A single tryptophan on a helix gives this site its character, a broad aromatic face with an aspartate directly beside it in the chain. It belongs to a WapI family immunity protein from an unclassified Planococcus, and the binder set against it was a nanobody of 113 residues. All the structures and all the binding outcomes below are computational estimates drawn from predicted interfaces, and none has been measured.

Target sequence: MKVHILGEQAETQIEVLKRSYPKSVDFWDANWLDTMIIIKIPGYSAHFDAQLRADEFRDFHKQLKEMNKRLKRKVELTSMEGVIDVQGRINLLGRIVWKVETQYPVGTGAVLTFEFDSDQSFVPPLLKELEGVLTNYPVIGTP

Starting nanobody sequence: QVQLQESGGGLVQAGGSLRLSCAASGNDYRRMAMGWYRQAPGKEREFVAAISYNGKTEYADSVKGRFTISRDNAKNTVYLQMNSLKPEDTAVYYCASAPKKYWGQGTQVTVSS

The predicted pose of the binder on its target:
């Protein structure tokens, strides 16, 4: 299951591969996902493993729906370990600025920070991809 | 490999406070999210709190506002400050890492009425 955050001369992909703990049923353990992060920007590319959470994708999807309805101007995908953090801001004309920060290895490695322009027309396809992820990897349990 | 050892449990009256500690040893501890779980007799182990390597926190709804998780990476130690304790907080408390899972052996917390 792939998620693409696309814009002008930039691509951030997150591929969800499997649950990290497929036998777990509690909120904390069950919601870890093994992922692959792929970044393609002018002059740079990155490709690395990451563990993200199903509830992080759920929260991003909710915020993105609200932004697409013009109820909020800001969305975030905030990872628990800081392996990738994404912020999007939309203006009144429907232009989006995405800011992305990654670190690999987490805690000790190189930090890649970049931003790129996009627009609201890219949001409906991204919402559909996130719905696919959440259908296959729903949030399990509650805090 | 990471090894985890809890301490600081005990008997306390309702409304009281305790501070639990989780000492970690081994490589790459600083890269891990750390957390606390608890298990009362006859119940499933449940999530209590977690803290990311850079200090972002998450709490179970039942403990929000009463418990505070923190970490001291210089000492390789995670803390759970438990205030306004209730009898329903009585459990064995376990320290755990994530996403790569290591467990401590647990420390008993008993809250009397």
């Amino acid at each position: 299951m792939k998620v693409h955050i696309l814009g002008e001369q930039a691509e951030t992909q997150i591929e969800v591969l499997k649950r990290s703990y497929p036998k777990s049923v509690d909120f904390w353990d069950a919601n870890w996902l093994d992922t692959m992060i792929i970044i393609k920007i002018p002059g740079y590319s990155a490709h690395f493993d990451a563990q993200l959470r199903a509830d992080e994708f759920r929260d991003f999807h909710k915020q993105l729906k609200e932004m697409n309805k013009r109820l909020k101007r800001k969305v975030e995908l905030t990872s628990m370990e800081g392996v990738i953090d994404v912020q999007g801001r939309i203006n009144l004309l429907g232009r989006i600025v995405w800011k992305v920060e990654t670190q690999y290895p987490v805690g000790t490695g190189a930090v890649l920070t970049f931003e790129f322009d996009s627009d609201q027309s890219f949001v409906p396809p991204l919402l559909k991809e996130l719905e696919g992820v959440l259908t296959n990897y729903p949030v399990i349990g509650t805090p | 490999q990471v090894q985890l050892q809890e301490s600081g449990g005990g008997l306390v009256q309702a409304g009281g406070s305790l501070r639990l500690s989780c000492a970690a040893s081994g490589n790459d501890y600083r890269r891990m999210a750390m957390g606390w779980y608890r298990q009362a007799p006859g119940k499933e182990r449940e999530f209590v709190a977690a803290i990311s390597y850079n200090g972002k926190t998450e709490y179970a709804d039942s403990v929000k506002g009463r418990f505070t998780i923190s970490r001291d990476n210089a000492k390789n130690t995670v803390y759970l400050q438990m205030n306004s304790l209730k009898p329903e907080d009585t459990a064995v408390y376990y320290c755990a890492s994530a996403p790569k899972k290591y467990w401590g052996q647990g420390t008993q917390v008993t809250v009397s009425s």

Residues are numbered sequentially along each chain as shown. The tryptophan is W28 of the target and its neighbor is D29. Around them lie target W32 and Q51, the loop residues Y21 and M80, and an acidic group that includes D55, E56, E81, D85 and E101. In the starting model, the binder's framework residues Y37 and F47 rested against W28, joined by A50 from CDR2 and A98 from CDR3. Y37 also hydrogen-bonded to W28 and D29. P99 in CDR3 lay against W32, Q51 and E81, while K101 paired its charge with D29. A33 in CDR1 and S52 in CDR2 met M80. This design was the first current lead.

Trial 1 combined two changes, Y53I in CDR2 and P99T in CDR3. Y53 had lain against target E81 and G82; P99 had made a backbone hydrogen bond to Y21 and packed against W32, Q51 and E81. The pair was predicted to be neutral, and the current lead stayed in place. I53 kept its two neighbors and added a backbone-to-backbone hydrogen bond with M80, and T99 retained all of P99's contacts. The binder shifted as a whole, however, and Y37, A50 and A98 lost their packing on W28, which may have offset the gain.

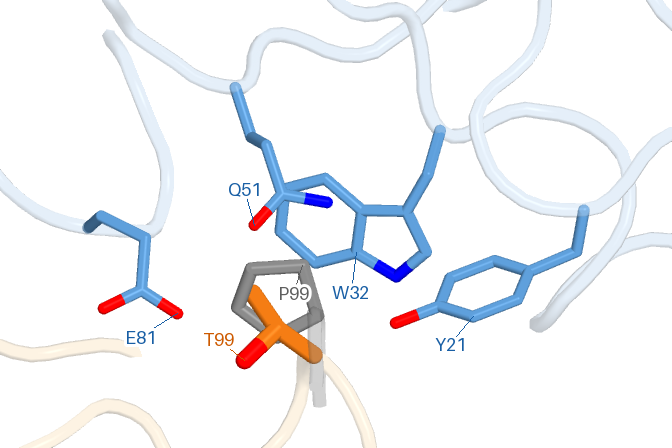
Close-up of P99T with target residues Y21, W32, Q51 and E81; the old side chain is gray, the new one orange and the target's residues blue. These views use one predicted model apiece and draw its polar contacts as dashes; the description keeps to bonds found in a majority of the models.

Trial 2 made the changes K56R and E58P, both in CDR2. K56 had packed against target T78, and E58 had only a light contact with P143. The outcome was computed to be neutral, so neither change was carried forward. R56 made slight contact with E56, T78 and M80, while P58 settled against W28. The nonpolar proline probably suited the tryptophan, but Y53 lost its contact with E81 in the same model, and the two changes cannot be judged separately.

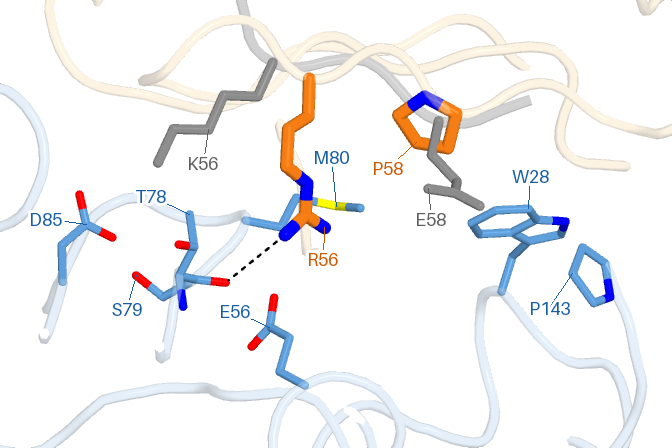
Close-up of K56R and E58P with target residues W28, E56, T78, S79, M80, D85 and P143.

Trial 3 was the single change K100R in CDR3. K100 had done little more than graze target Y21. The change was predicted to be beneficial, and the design carrying R100 became the current lead. R100 packed against Y21 and D29 and formed a salt bridge with D29, replacing the one that K101 had made. A positive charge suits an aspartate, and the larger arginine probably also gained from its contact with the tyrosine.

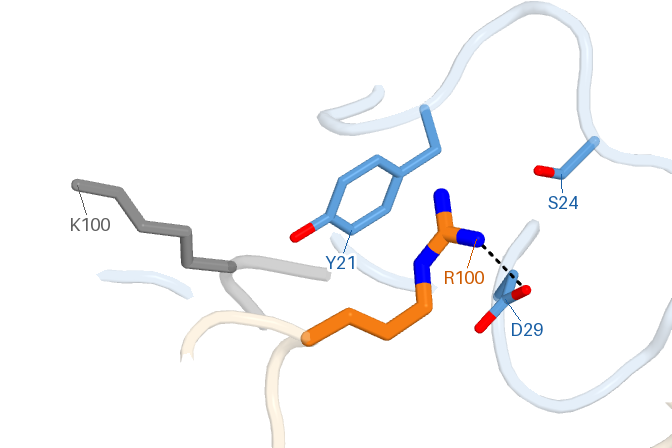
Close-up of K100R with target residues Y21, S24 and D29.

Trial 4 paired A50Y with Y53W, both in CDR2. A50 had rested on target W28. In the current lead, Y53 shared a backbone-to-backbone hydrogen bond with M80, packed against E81, G82 and D85, and hydrogen-bonded to D85. The modelled interaction got weaker, and the current lead was kept. Y50 reached both W28 and M80, and W53 hydrogen-bonded to the backbone of S79, but the contacts with D85 disappeared, as did Y37's hydrogen bond to W28. Losing those polar contacts may have outweighed the added aromatic surface, though the trial does not show which change was at fault.

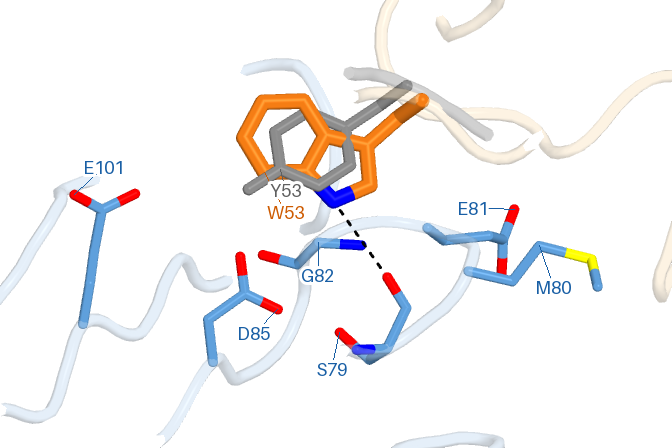
Close-up of Y53W with target residues S79, M80, E81, G82, D85 and E101.

Trial 5 tested D28I in CDR1 together with K101D in CDR3. D28 had touched target G107 and T108 only lightly, and K101 no longer had a lasting contact in the current lead. Together the changes were predicted to be neutral and were not adopted. I28 still brushed G107, and D101 met nothing. Elsewhere, the binder's K56 gained a salt bridge with E56, while Y37 lost its hydrogen bond to D29 and R31 its packing on G107. Gains and losses may simply have balanced.

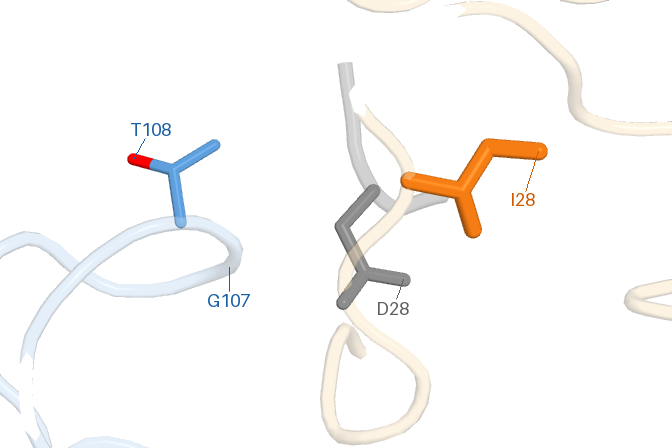
Close-up of D28I with target residues G107 and T108.

Trial 6 joined N27I in CDR1 to R100G in CDR3. N27 had packed against target T108, and R100 held its salt bridge with D29 as well as its contact with Y21. This combination was computed to be unfavorable, leaving the current lead unchanged. I27 lay against G107 and T108, but G100 made no lasting contact, and Y37 lost both its packing on W28 and its hydrogen bond to D29. Glycine has no side chain with which to answer the aspartate, a likely part of the loss, although N27I was not tested alone.

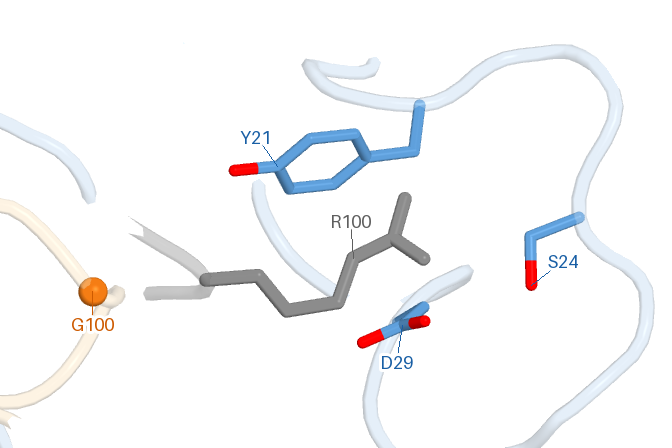
Close-up of R100G with target residues Y21, S24 and D29.

Trial 7 placed two leucines in CDR3, A98L and R100L. A98 had rested on target W28, and R100 had the same contacts with Y21 and D29 as before. The predicted effect was neutral, and the current lead stood. L98 moved its packing to W32 and M80, while L100 kept only light contact with Y21 and D29. Y37 and A50 both came away from W28. The new nonpolar contacts of L98 may have compensated for the lost salt bridge.

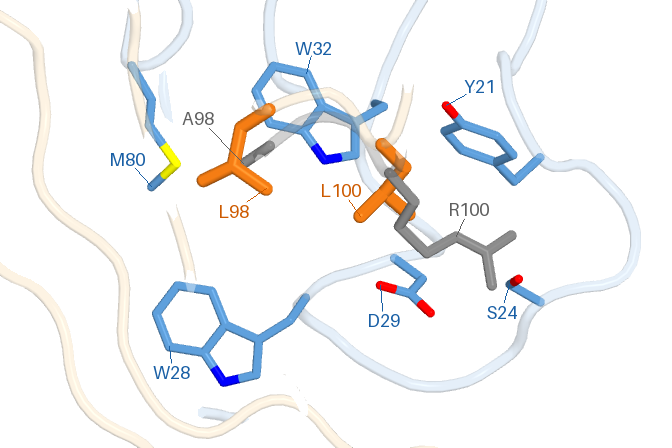
Close-up of A98L and R100L with target residues Y21, S24, W28, D29, W32 and M80.

Trial 8 returned to CDR2 with Y53M alone. Y53 still had its backbone pairing with target M80, its packing against E81, G82 and D85, and its hydrogen bond to D85. The change was predicted to be deleterious and was dropped. M53 touched only G82, and P99 lost its contact with Y21. Methionine's side chain cannot donate a hydrogen bond to an acidic residue such as D85, which probably explains part of the weakening.

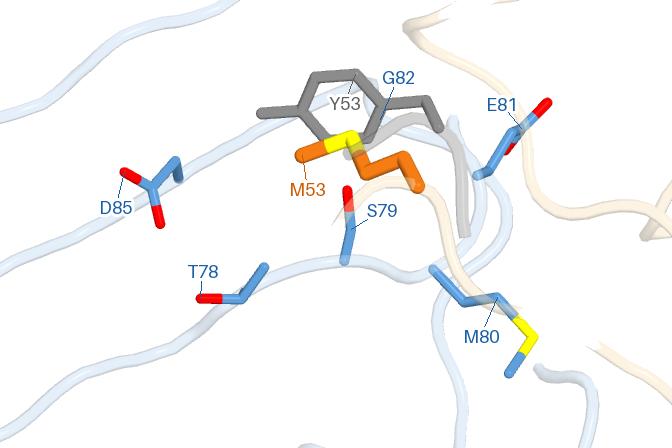
Close-up of Y53M with target residues T78, S79, M80, E81, G82 and D85.

Trial 9 was I51D, also in CDR2. I51 had made a light contact with target M80. The modelled interaction weakened, so isoleucine was retained. D51 made no lasting contact, and Y37 lost its packing on W28 along with its hydrogen bonds to W28 and D29. A charged side chain is a poor partner for methionine, and the wider losses suggest that the change also disturbed the binder's hold on the tryptophan.

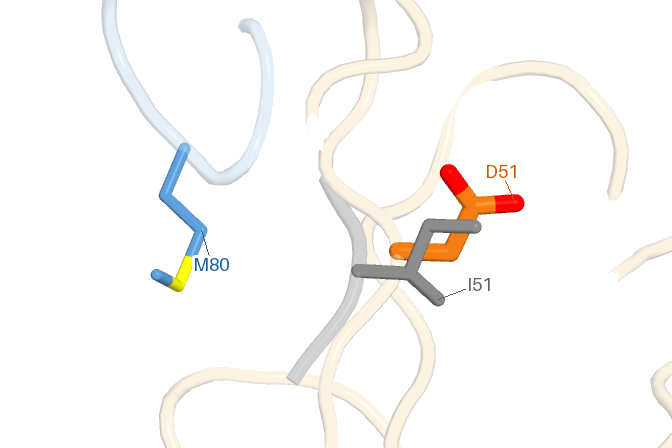
Close-up of I51D with target residue M80.

Trial 10 changed A33 in CDR1 to phenylalanine, A33F. The alanine had packed against target M80. The outcome was computed to be strongly unfavorable, and the current lead was unaffected. The binder could no longer be placed on the target with any confidence, so no new contacts can be described. The likeliest reason is size, since a bulky ring replaced one of the smallest side chains.

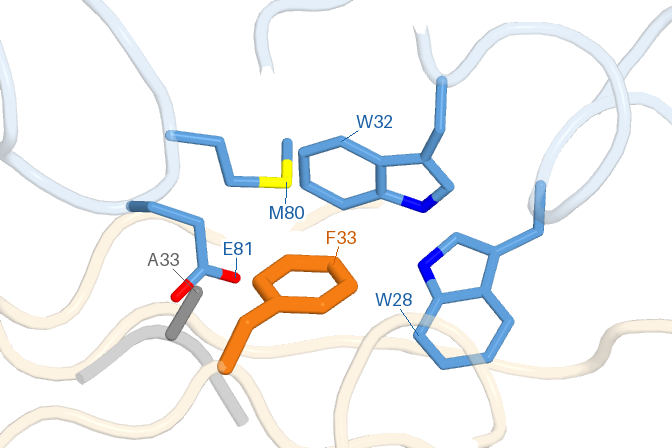
Close-up of A33F with target residues W28, W32, M80 and E81.

Trial 11 combined P99G and R100S in CDR3. P99 had packed against target Y21, W32, Q51 and E81, and R100 had its salt bridge with D29. The pair was predicted to be deleterious and was set aside. G99 made a backbone hydrogen bond to Y21 but lost the packing, while S100 made a hydrogen bond to D29 in place of the salt bridge. Smaller side chains and a missing positive charge probably both contributed, in proportions the trial cannot show.

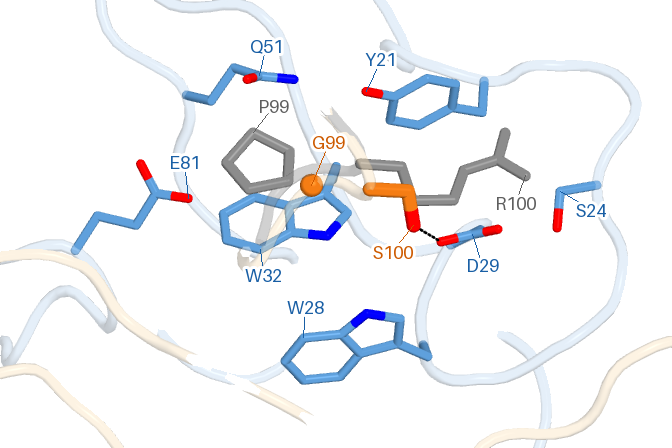
Close-up of P99G and R100S with target residues Y21, S24, W28, D29, W32, Q51 and E81.

Trial 12 tested A33H, again replacing the CDR1 alanine that packed against target M80. Its computed effect was deleterious by a wide margin, and A33 stayed. As with phenylalanine, the model gave no trustworthy placement of the binder and therefore no contacts to compare. Histidine is more polar than phenylalanine but also far larger than alanine, so size remains the simplest inference.

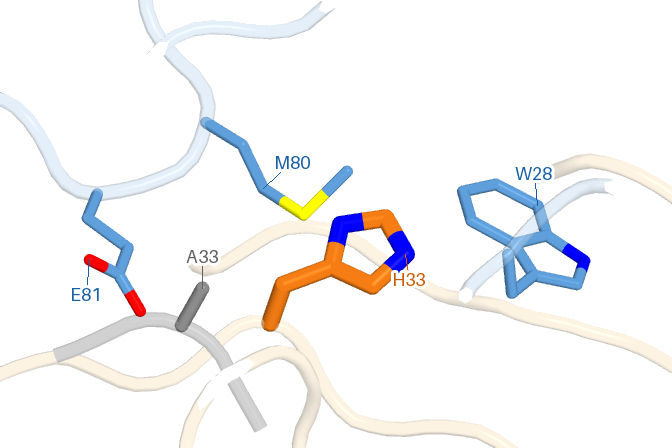
Close-up of A33H with target residues W28, M80 and E81.

Trial 13 was D28S in CDR1. D28 had touched target G107 and T108 lightly. The change was predicted to be unfavorable, and the current lead held. S28 actually packed more firmly against G107, and A33 gained a contact with E81. Against that, Y53 lost its backbone pairing with M80 and P99 its contact with Y21. These distant losses may matter, but the contacts at position 28 do not explain the result.

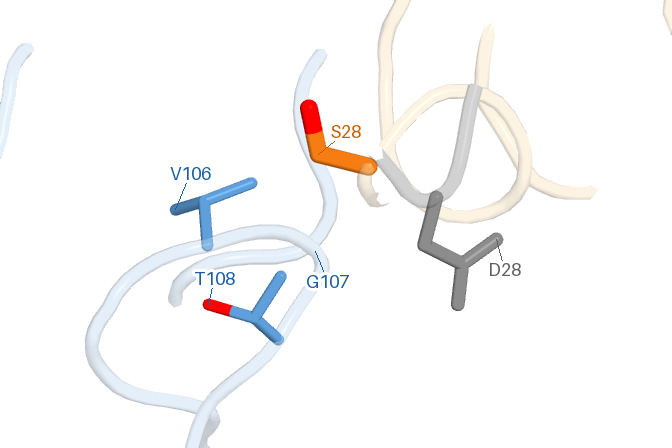
Close-up of D28S with target residues V106, G107 and T108.

Trial 14 brought together Y53K in CDR2 and P99S in CDR3. Y53 had its contacts with target M80, E81, G82 and D85, and P99 its packing against Y21, W32, Q51 and E81. The modelled interaction became weaker, and both residues were left as they were. K53 formed a salt bridge with D85, and S99 hydrogen-bonded to Y21 through its backbone and to E81, yet packing on Y21 and Q51 was gone. The new polar contacts apparently did not repay the lost packing.

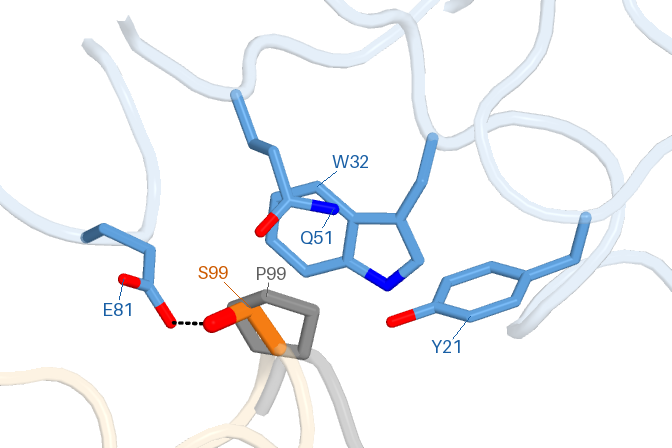
Close-up of P99S with target residues Y21, W32, Q51 and E81.

Trial 15 made the changes A50G in CDR2 and P99N in CDR3. A50 had rested on target W28, and P99 had its usual four neighbors. The combination was computed to be unfavorable and went no further. G50 made no lasting contact, and N99 was reduced to a backbone hydrogen bond to Y21. Nonpolar surface was lost at both positions, the probable cause, though the trial cannot divide it between them.

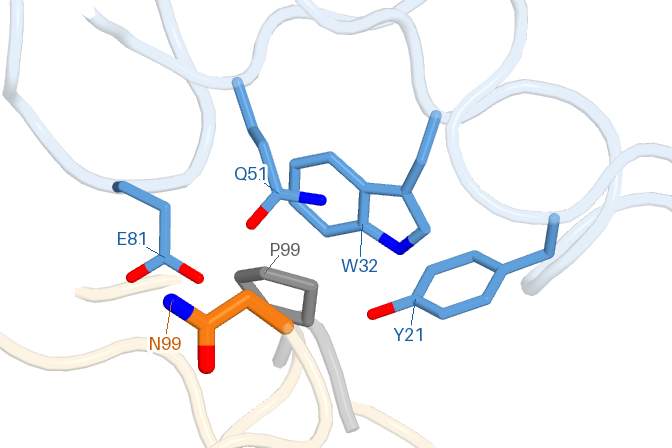
Close-up of P99N with target residues Y21, W32, Q51 and E81.

Trial 16 paired A33P in CDR1 with E58I in CDR2. A33 had packed against target M80; E58 had rested on W28 while its negative charge sat close to that of D55. The pair was predicted to be beneficial, and the design with both changes became the current lead. P33 lay against E81, and I58 packed on W28 and M80. The binder's K56 also gained a salt bridge with E56, although Y53 lost contacts with M80 and E81. Replacing an acid near D55 with a nonpolar side chain plausibly helped, but the share owed to A33P is unknown.

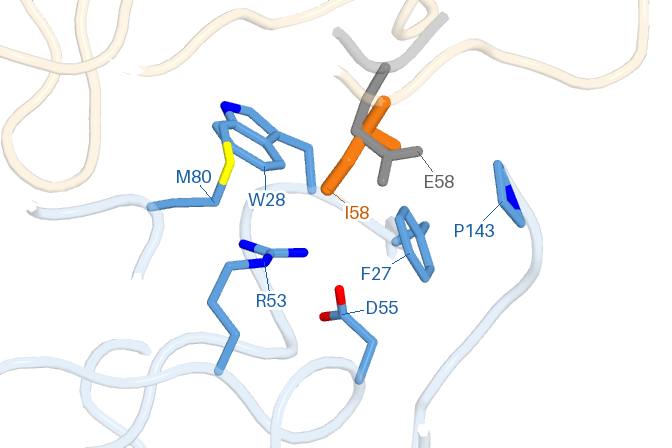
Close-up of E58I with target residues F27, W28, R53, D55, M80 and P143.

Trial 17 was N54K in CDR2. N54 had only lightly touched target D85. The modelled interaction got stronger, and K54 was carried into the current lead. The lysine formed salt bridges with both D85 and E101, and P99 regained its contact with Y21. A positive charge between two acids is the straightforward explanation.

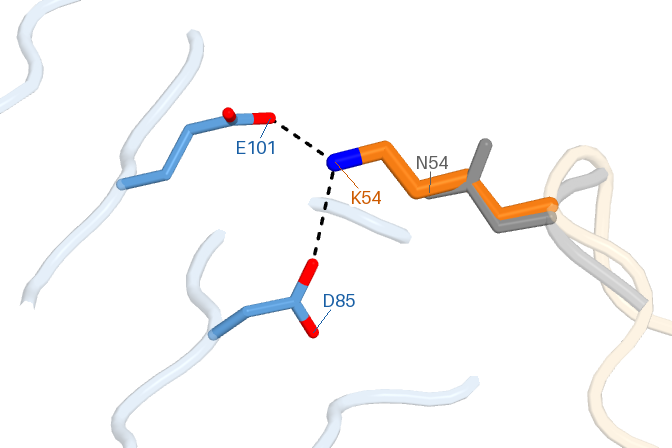
Close-up of N54K with target residues D85 and E101.

That design, with K100R, A33P, E58I and N54K, was the best of the series. It was predicted to be far better than the starting nanobody, although its modelled interface earned only moderate confidence.

Final nanobody sequence: QVQLQESGGGLVQAGGSLRLSCAASGNDYRRMPMGWYRQAPGKEREFVAAISYKGKTIYADSVKGRFTISRDNAKNTVYLQMNSLKPEDTAVYYCASAPRKYWGQGTQVTVSS

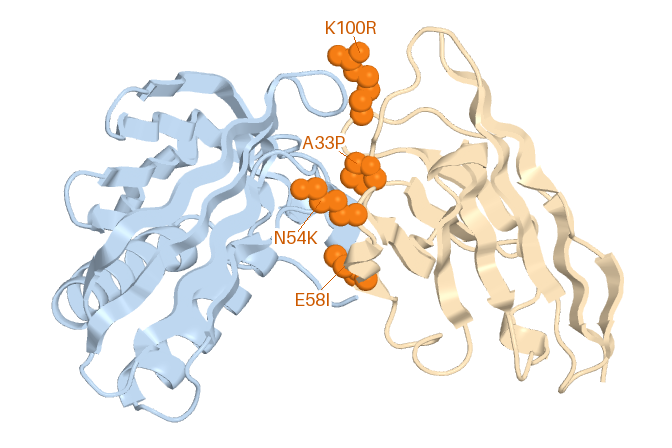
The whole final complex, with the target pale blue, the binder pale orange and the side chains that differ from the start shown as orange spheres.

The predictions favored a binder that covers target W28 with nonpolar and aromatic side chains and meets the surrounding acids with positive charge. In the final model, Y37, F47, A50, I58 and A98 of the binder all packed on W28. Position 58 seemed to want a nonpolar residue rather than an acid facing D55, though isoleucine was tested only alongside A33P. Position 50 appeared to suit a small side chain that still has some surface, since tyrosine and glycine both occurred in weaker pairs.

For the acidic patch, lysine at 54 had the clearest support, having been tested alone. K56 added a salt bridge with target E56. Arginine at 100 improved on lysine when first tested, and glycine and serine there belonged to weaker pairs, but leucine was tolerated beside A98L. In the final model it was K101, not R100, that paired with D29, so the predictions favored positive charge in this stretch more firmly than any one position for it.

Position 99 favored proline's compact, nonpolar packing against W32 and Q51. Glycine, serine and asparagine all appeared in weaker pairs, while threonine was neutral beside Y53I. Position 53 favored tyrosine over methionine, and isoleucine was neutral only in the starting context. The predictions advised against phenylalanine or histidine at 33, an acid at 51 near M80, and serine at 28, the last for reasons the contacts leave open.